# Fitting a minibinder to a DUF2441 protein

How do you grip a surface that is part grease and part charge? The helical site on our target, a DUF2441 domain-containing protein from Bacteroidales, mixes leucines and valines with arginines, glutamines and histidines. A binder has to cover the nonpolar side chains without leaving the polar ones short of partners.

Here is the target: MALYRLESDRTQIGIDLDTKTRDNNLRHPDYARHAQIMRLVYVQSLLSGQSILQTIPSLADHFPQLDPFNPEHQACVCCIWDAAFDLHRPPHMRIGRTDCAYFFTERAACEYYRNYSGMSSAQLCEVQILETYDRFTGDMRWLDAIDERTATARDIAAAAVRYWAGEMSADPLPEVLFQGRYRLTPVP

And here is our starting binder, 67 residues with three helices: MSDEIESLFEELLDIIRRNHADDDDPEELEFDERVISEVKEDFRDSDDGSDDDLFLAFLLSFIEDNE

Predicted structure:
Amino acid sequence: MALYRLESDRTQIGIDLDTKTRDNNLRHPDYARHAQIMRLVYVQSLLSGQSILQTIPSLADHFPQLDPFNPEHQACVCCIWDAAFDLHRPPHMRIGRTDCAYFFTERAACEYYRNYSGMSSAQLCEVQILETYDRFTGDMRWLDAIDERTATARDIAAAAVRYWAGEMSADPLPEVLFQGRYRLTPVP
Amino acid sequence: MSDEIESLFEELLDIIRRNHADDDDPEELEFDERVISEVKEDFRDSDDGSDDDLFLAFLLSFIEDNE
């Protein structure tokens, strides 16, 4: 079955790629530090019952760099969902959302993701697998079920448990988390 | 990770146990304890000590809010 990817960095198309060496946002020191802070936000939400978005402003006195209304910090806030989902990954599972490449089994899933994420200029590619270290297929609909305005840590945990169990919703949107070597070929 | 930060994670675990004292759901307690422990271990693995004062201030404020 064919695999597809939306690739925003055109220099990566047509060459051999390896997830071990390709840059990953969560390996960048700034994102690693902000992921730690966001996990503390998650713990506060877990204990208080407040939504994630209600919890972030209470940190302003301690972490002014984490102000959710500062546009320079929007990328850090966007990483919280992946970091929170990985917190609920089963202990023996090697692959996670924060250390993988994302592939889809259908072109329509790529177009859905393009529109949802605003990646209008990303190149649709077919994926050639060269070597597989690990892979996991999960239903992205469990992330879609989270209401970003009201989600608490328990809402995220409930969704994440189903996702990592490989449970498929009634209208699944499967995504492939991949670690390995691969090559991208553009698709018109 | 400093001894102070580690001690504050233990206080968070005590808060979790107290919050569940009136609740007869051992699976929810076990889940919450596992989450706190995993956050602590992830913090230990990533922490180089440079922001310890900020993390101490956050954890102390959080513990005070939940006492």

Every structure and every verdict on binding comes from computation, and none from experiment. We compare each mutant with the parent sequence, the best design up to that point. Mutations are always in the binder.

## 1. L54I

We begin in helix 3, where L54 rests against target F63. The isoleucine mutant is predicted to bind worse, and no reliable complex emerges. The two residues are isomers, so shape or isoleucine's weaker preference for helices may be responsible.

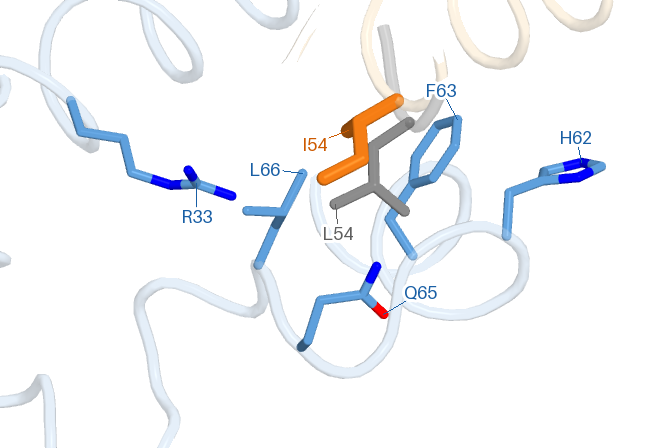
L54I near target H62 and F63, with the old side chain gray, the new one orange and target residues blue. Only one of the repeated predictions is pictured each time, with dashes for its possible hydrogen bonds; the description keeps to bonds found in a majority of the models.

## 2. E38D, S61G, F62H, N66I

Binder F62 lies against target V43, Q44 and L47, while E38, S61 and N66 only graze target L87, H62 and L47, respectively. The mutant scores about level with the parent sequence, which we keep.

The binder shifts position. Its D38 hydrogen-bonds to target H88, its H62 to target Q44, and its I66 meets target L47. Contacts with target L40 and Q36 drop out elsewhere, so gains and losses may cancel.

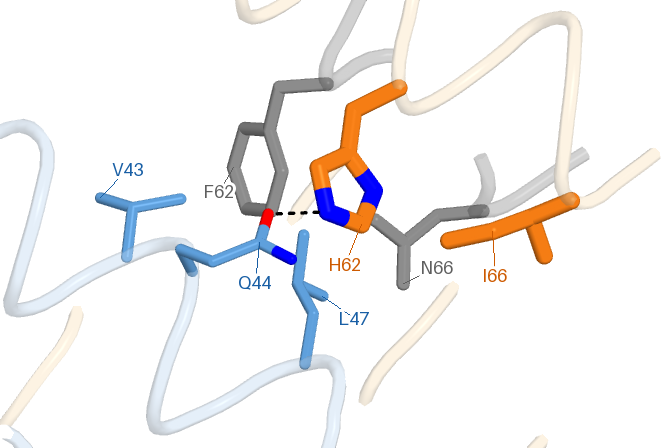
F62H and N66I beside target V43, Q44 and L47.

## 3. F9M, F31Y, D32E, F43Q

Binder F9 touches target L40, F31 touches target H88 and A157, and D32 pairs with target R154. Binder F43 contacts target Q36, partly through a backbone hydrogen bond. This mutant underperforms in silico and has no dependable placement. Losing two aromatic rings could be costly, but we cannot single out one mutation.

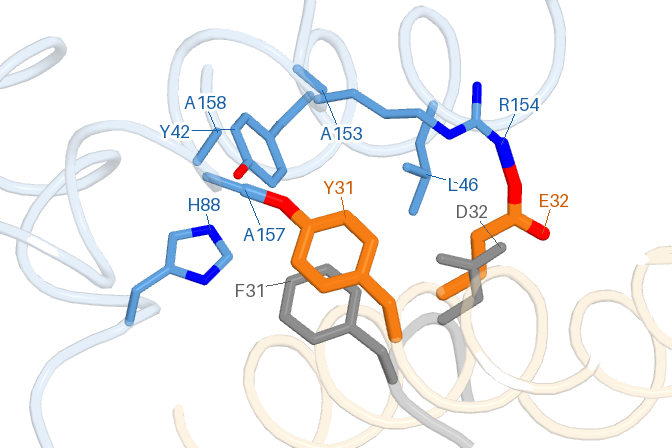
F31Y and D32E near target H88, R154 and A157.

## 4. F58H

Binder F58 sits among target L40, L59 and F63. Histidine here is predicted to diminish binding, leaving the docking uncertain. A polar ring probably pays to shed its water and gets little back from these oily neighbors.

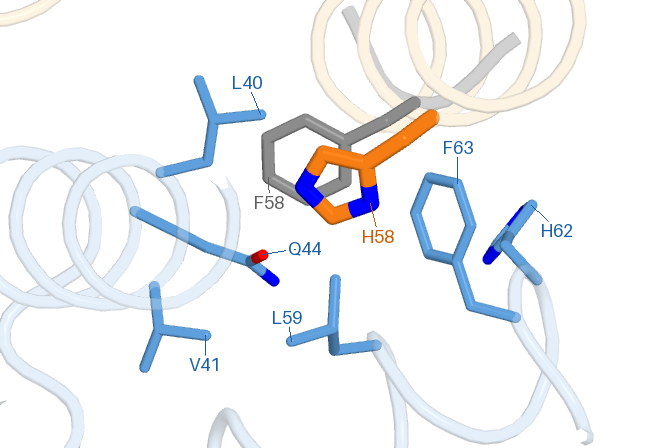
F58H among target L40, L59 and F63.

## 5. E28P

In helix 2, E28 lies along target R154 and forms a salt bridge with it. The proline mutant is inferior by the score, with no trustworthy binding geometry. Proline both removes the charge and constrains the backbone, and either could explain the result.

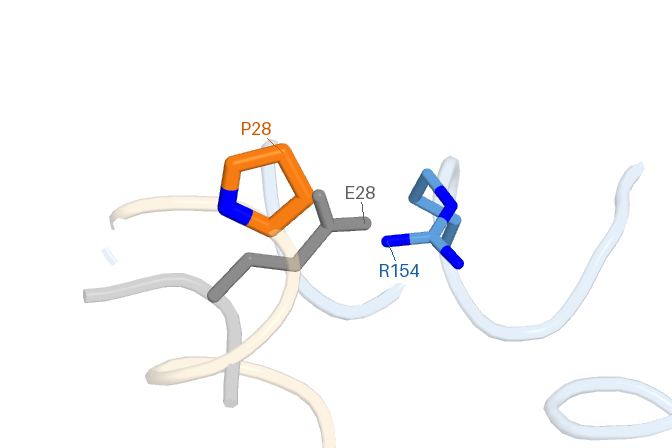
E28P beside target R154.

## 6. E38I

Binder E38 just brushes target L87. With isoleucine, predicted binding is essentially unchanged, so the parent sequence stays. The new side chain makes fuller contact with that leucine, but binder F9 loses target L40. Extra grease here seems to buy little.

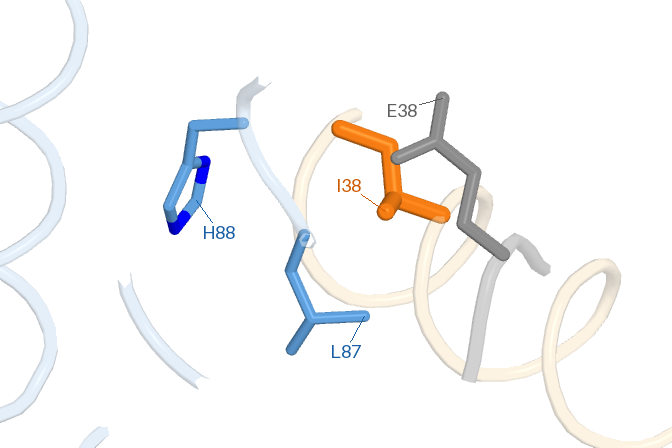
E38I beside target L87 and H88.

## 7. F55W

Binder F55, in helix 3, reaches five target residues: R33, Q36, I37, L40 and F63. Tryptophan scores neither clearly above nor below it, and is not adopted. Of those partners it keeps only L40, so the contacts do not readily explain the tie.

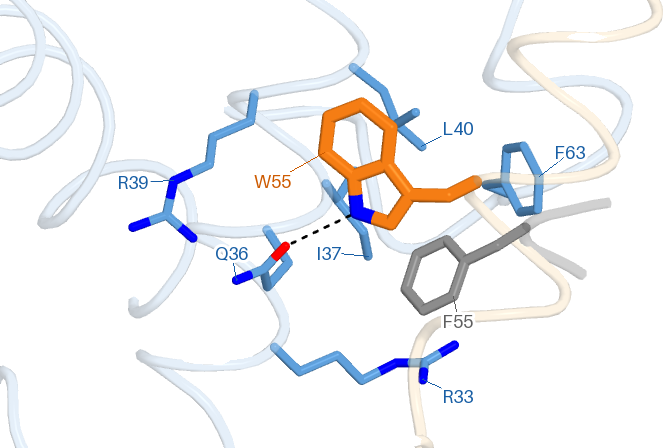
F55W with target R33, Q36, I37, L40 and F63.

## 8. F31H

Back in helix 2, F31 leans on target H88 and A157. The mutant performs comparably in silico, and we retain phenylalanine. Histidine keeps the H88 contact and gives up A157, suggesting that this spot tolerates a smaller, more polar ring.

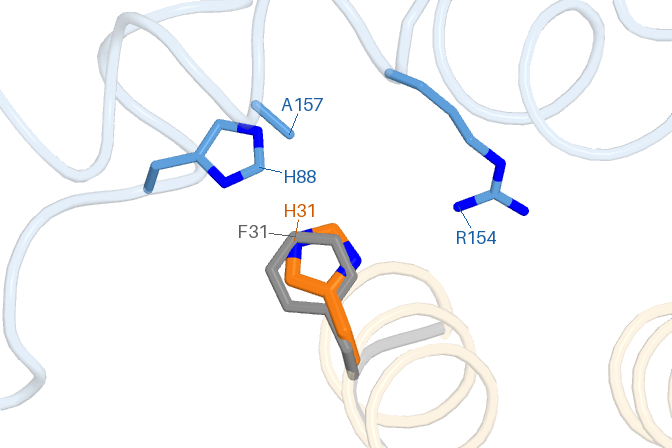
F31H near target H88 and A157.

## 9. V35A, F58I, S61A, F62Y

Binder V35 meets target Y42 and L46, and S61 skims target H62. Binder F58 and F62 cover the target's nonpolar patch around L40, V43, L47 and L59. The combination scores below the parent sequence and yields no convincing complex. Trimming two hydrophobic side chains while adding a hydroxyl may spoil the fit, though their separate effects are unknown.

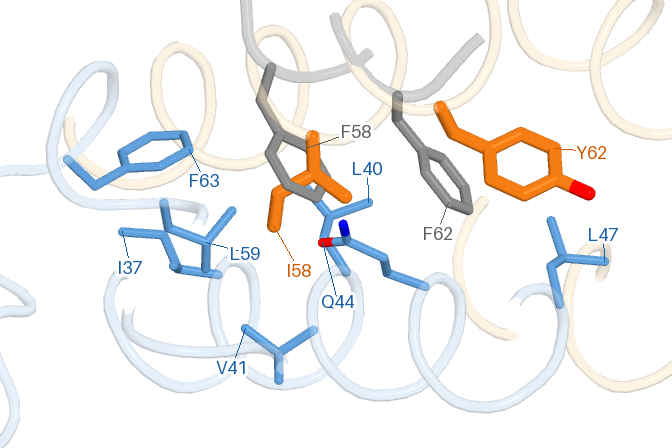
F58I and F62Y, overlaid on the parent's pose, near target L40, Q44 and L59.

## 10. F55G

We return to binder F55 and its contacts with target R33, Q36, I37, L40 and F63. The glycine mutant is predicted to bind worse, and its position on the target is unresolved. Since tryptophan is tolerated, the likely problem is lost bulk, or a helix loosened by glycine.

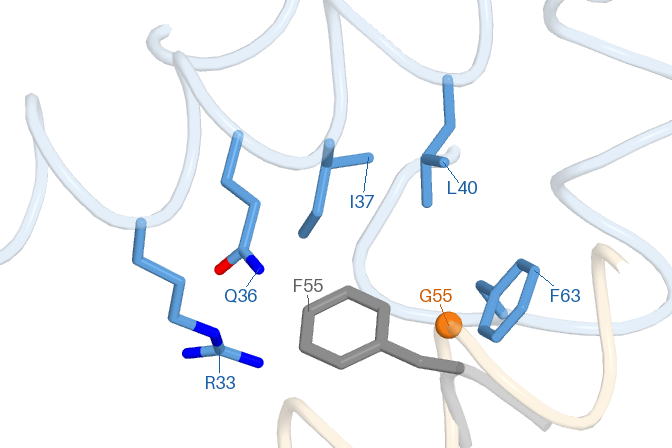
F55G facing target Q36, I37, L40 and F63.

## 11. D32W, D42E, L54Y, F58W

Binder D32 and D42 form salt bridges with target R154 and R39, respectively. Binder L54 and F58 share target F63. In silico, the mutant underperforms, without a credible docked arrangement. Three larger aromatic side chains may crowd the interface, but no individual mutation can be blamed.

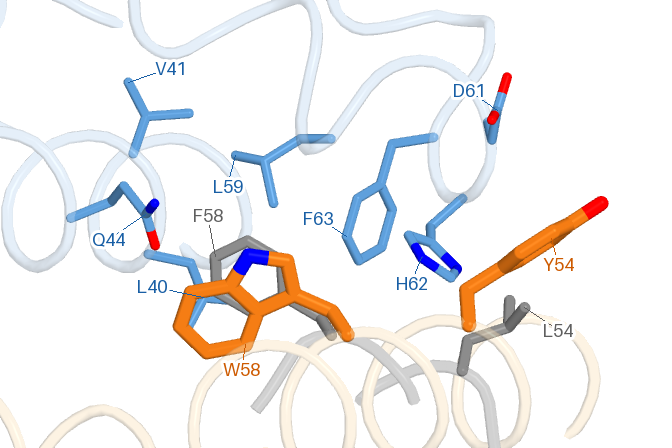
F58W and L54Y near target L40, L59 and F63.

## 12. D42K

Now we reverse the charge of binder D42, the salt-bridge partner of target R39. This is predicted to boost binding, and the mutant becomes the parent sequence.

Lysine still lies against target R39 and adds a backbone hydrogen bond with target Q36. Binder F43 gains target L40, and binder L54 gains target H62, although two other nonpolar contacts disappear. Lysine's long hydrocarbon stem may fit well enough to offset the like charges, perhaps helped by nearby target D86.

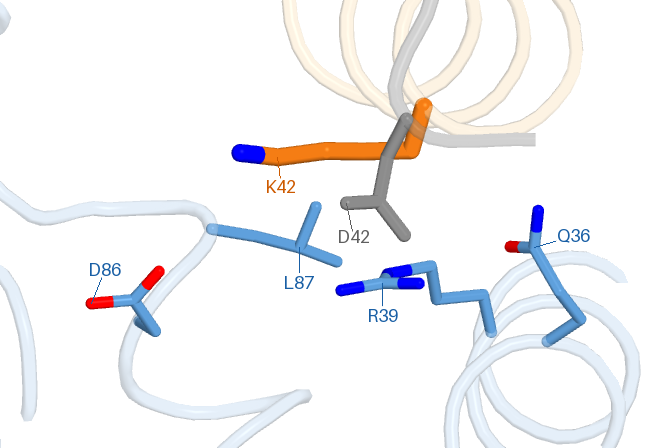
D42K with target Q36, R39, D86 and L87.

## 13. D65Q

Near the end of helix 3, D65 makes only glancing contact with target Q44. Glutamine proves superior by the score, and we carry it forward. It hydrogen-bonds to that target residue, plausibly because it reaches farther and can donate as well as accept. Binder L54 and F58 lose touch with target H62.

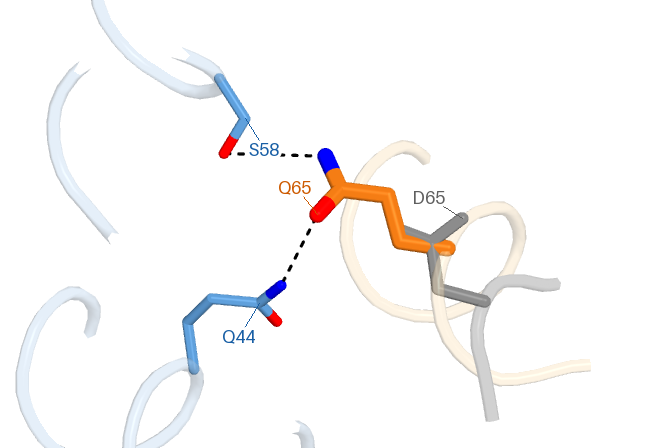
D65Q beside target Q44 and S58.

## 14. F58I

In the current parent sequence, F58 touches target I37, L40, L59, F63 and L66. The isoleucine mutant is predicted to bind better and takes over as parent. It keeps all those partners except I37, and binder L54 gains target L66, while binder K42 loses its backbone hydrogen bond.

Given the histidine result, this position seems to need nonpolar character more than a ring. Mutant 9 also contained F58I, but with three other mutations and a different parent.

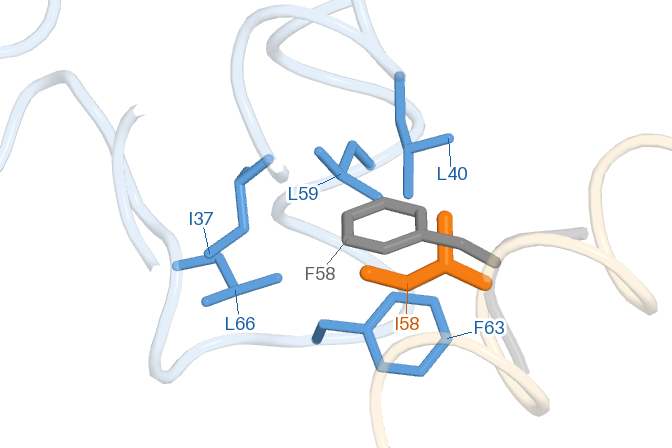
F58I among target I37, L40, L59, F63 and L66.

## 15. D53K

Here is another charge reversal, at helix 3 residue D53, which has no persistent contact with the target. The mutant scores far below its parent, and no reliable complex forms in the prediction. Contacts cannot explain this. One possibility is that the aspartate stabilizes the start of its helix, where negative charge is generally favorable.

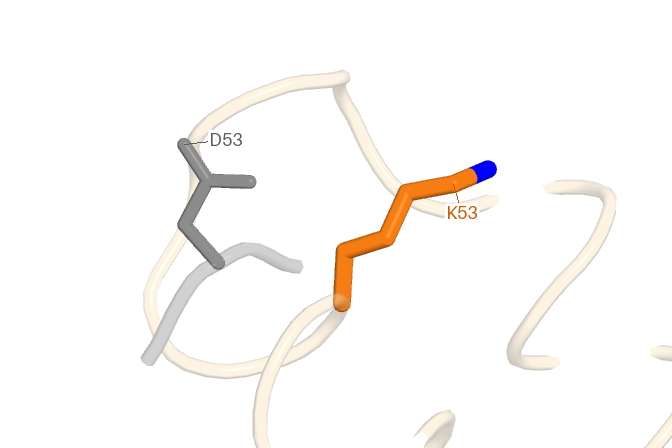
D53K overlaid on the parent's pose, with no target residue close enough to draw.

## 16. I16A, D32S, E38T, S46E

Binder I16 touches target L47, and E38 touches target L87. Binder D32 contacts target L46 and pairs with target R154, while binder S46 hydrogen-bonds to target Q36. The mutant outperforms the parent sequence in silico, and all four mutations stay.

Binder E46 now forms a salt bridge with target R39, whereas A16, S32 and T38 merely skim their neighbors. Binder N19 gains a hydrogen bond to the backbone of target L47. The new polar contacts may outweigh those lost, but credit belongs to the set.

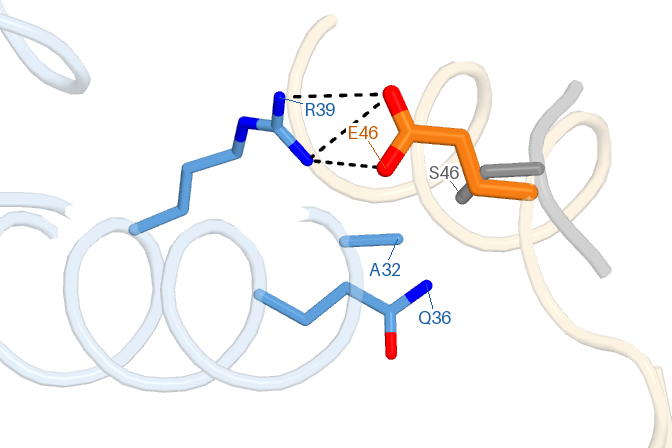
S46E near target A32, Q36 and R39.

## What this target wants

Mutant 16 is our best design, scoring far above the start with a confidently modelled interface. It carries I16A, D32S, E38T, D42K, S46E, F58I and D65Q.

Its sequence is: MSDEIESLFEELLDIARRNHADDDDPEELEFSERVISTVKEKFRDEDDGSDDDLFLAILLSFIEQNE

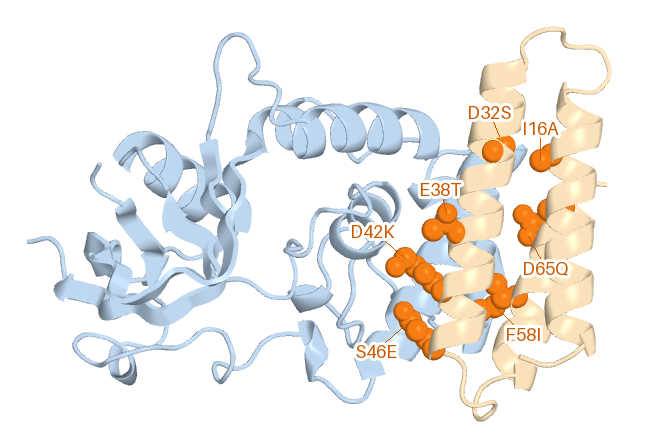
The final complex, with the target pale blue, the binder pale orange and the changed side chains as orange spheres.

The predictions favor a nonpolar center. Binder V35, I36 and V39 cover target Y42, V43, L46 and L47, while binder I58, L59 and F62 gather around target L40. Position 58 suits a hydrophobic residue such as isoleucine, 55 a bulky one, and 54 leucine over isoleucine.

Around that center, they favor polar side chains with reach. Binder E28 and E46 pair with target R154 and R39, binder K42 pairs with target D86 in the final model, and binder Q65 hydrogen-bonds to target Q44 and S58. Binder positions 31 and 38 appear more forgiving.

The predictions argue against histidine at binder position 58, glycine at 55, proline at 28 and especially lysine at 53, even though that position has no lasting contact with the target.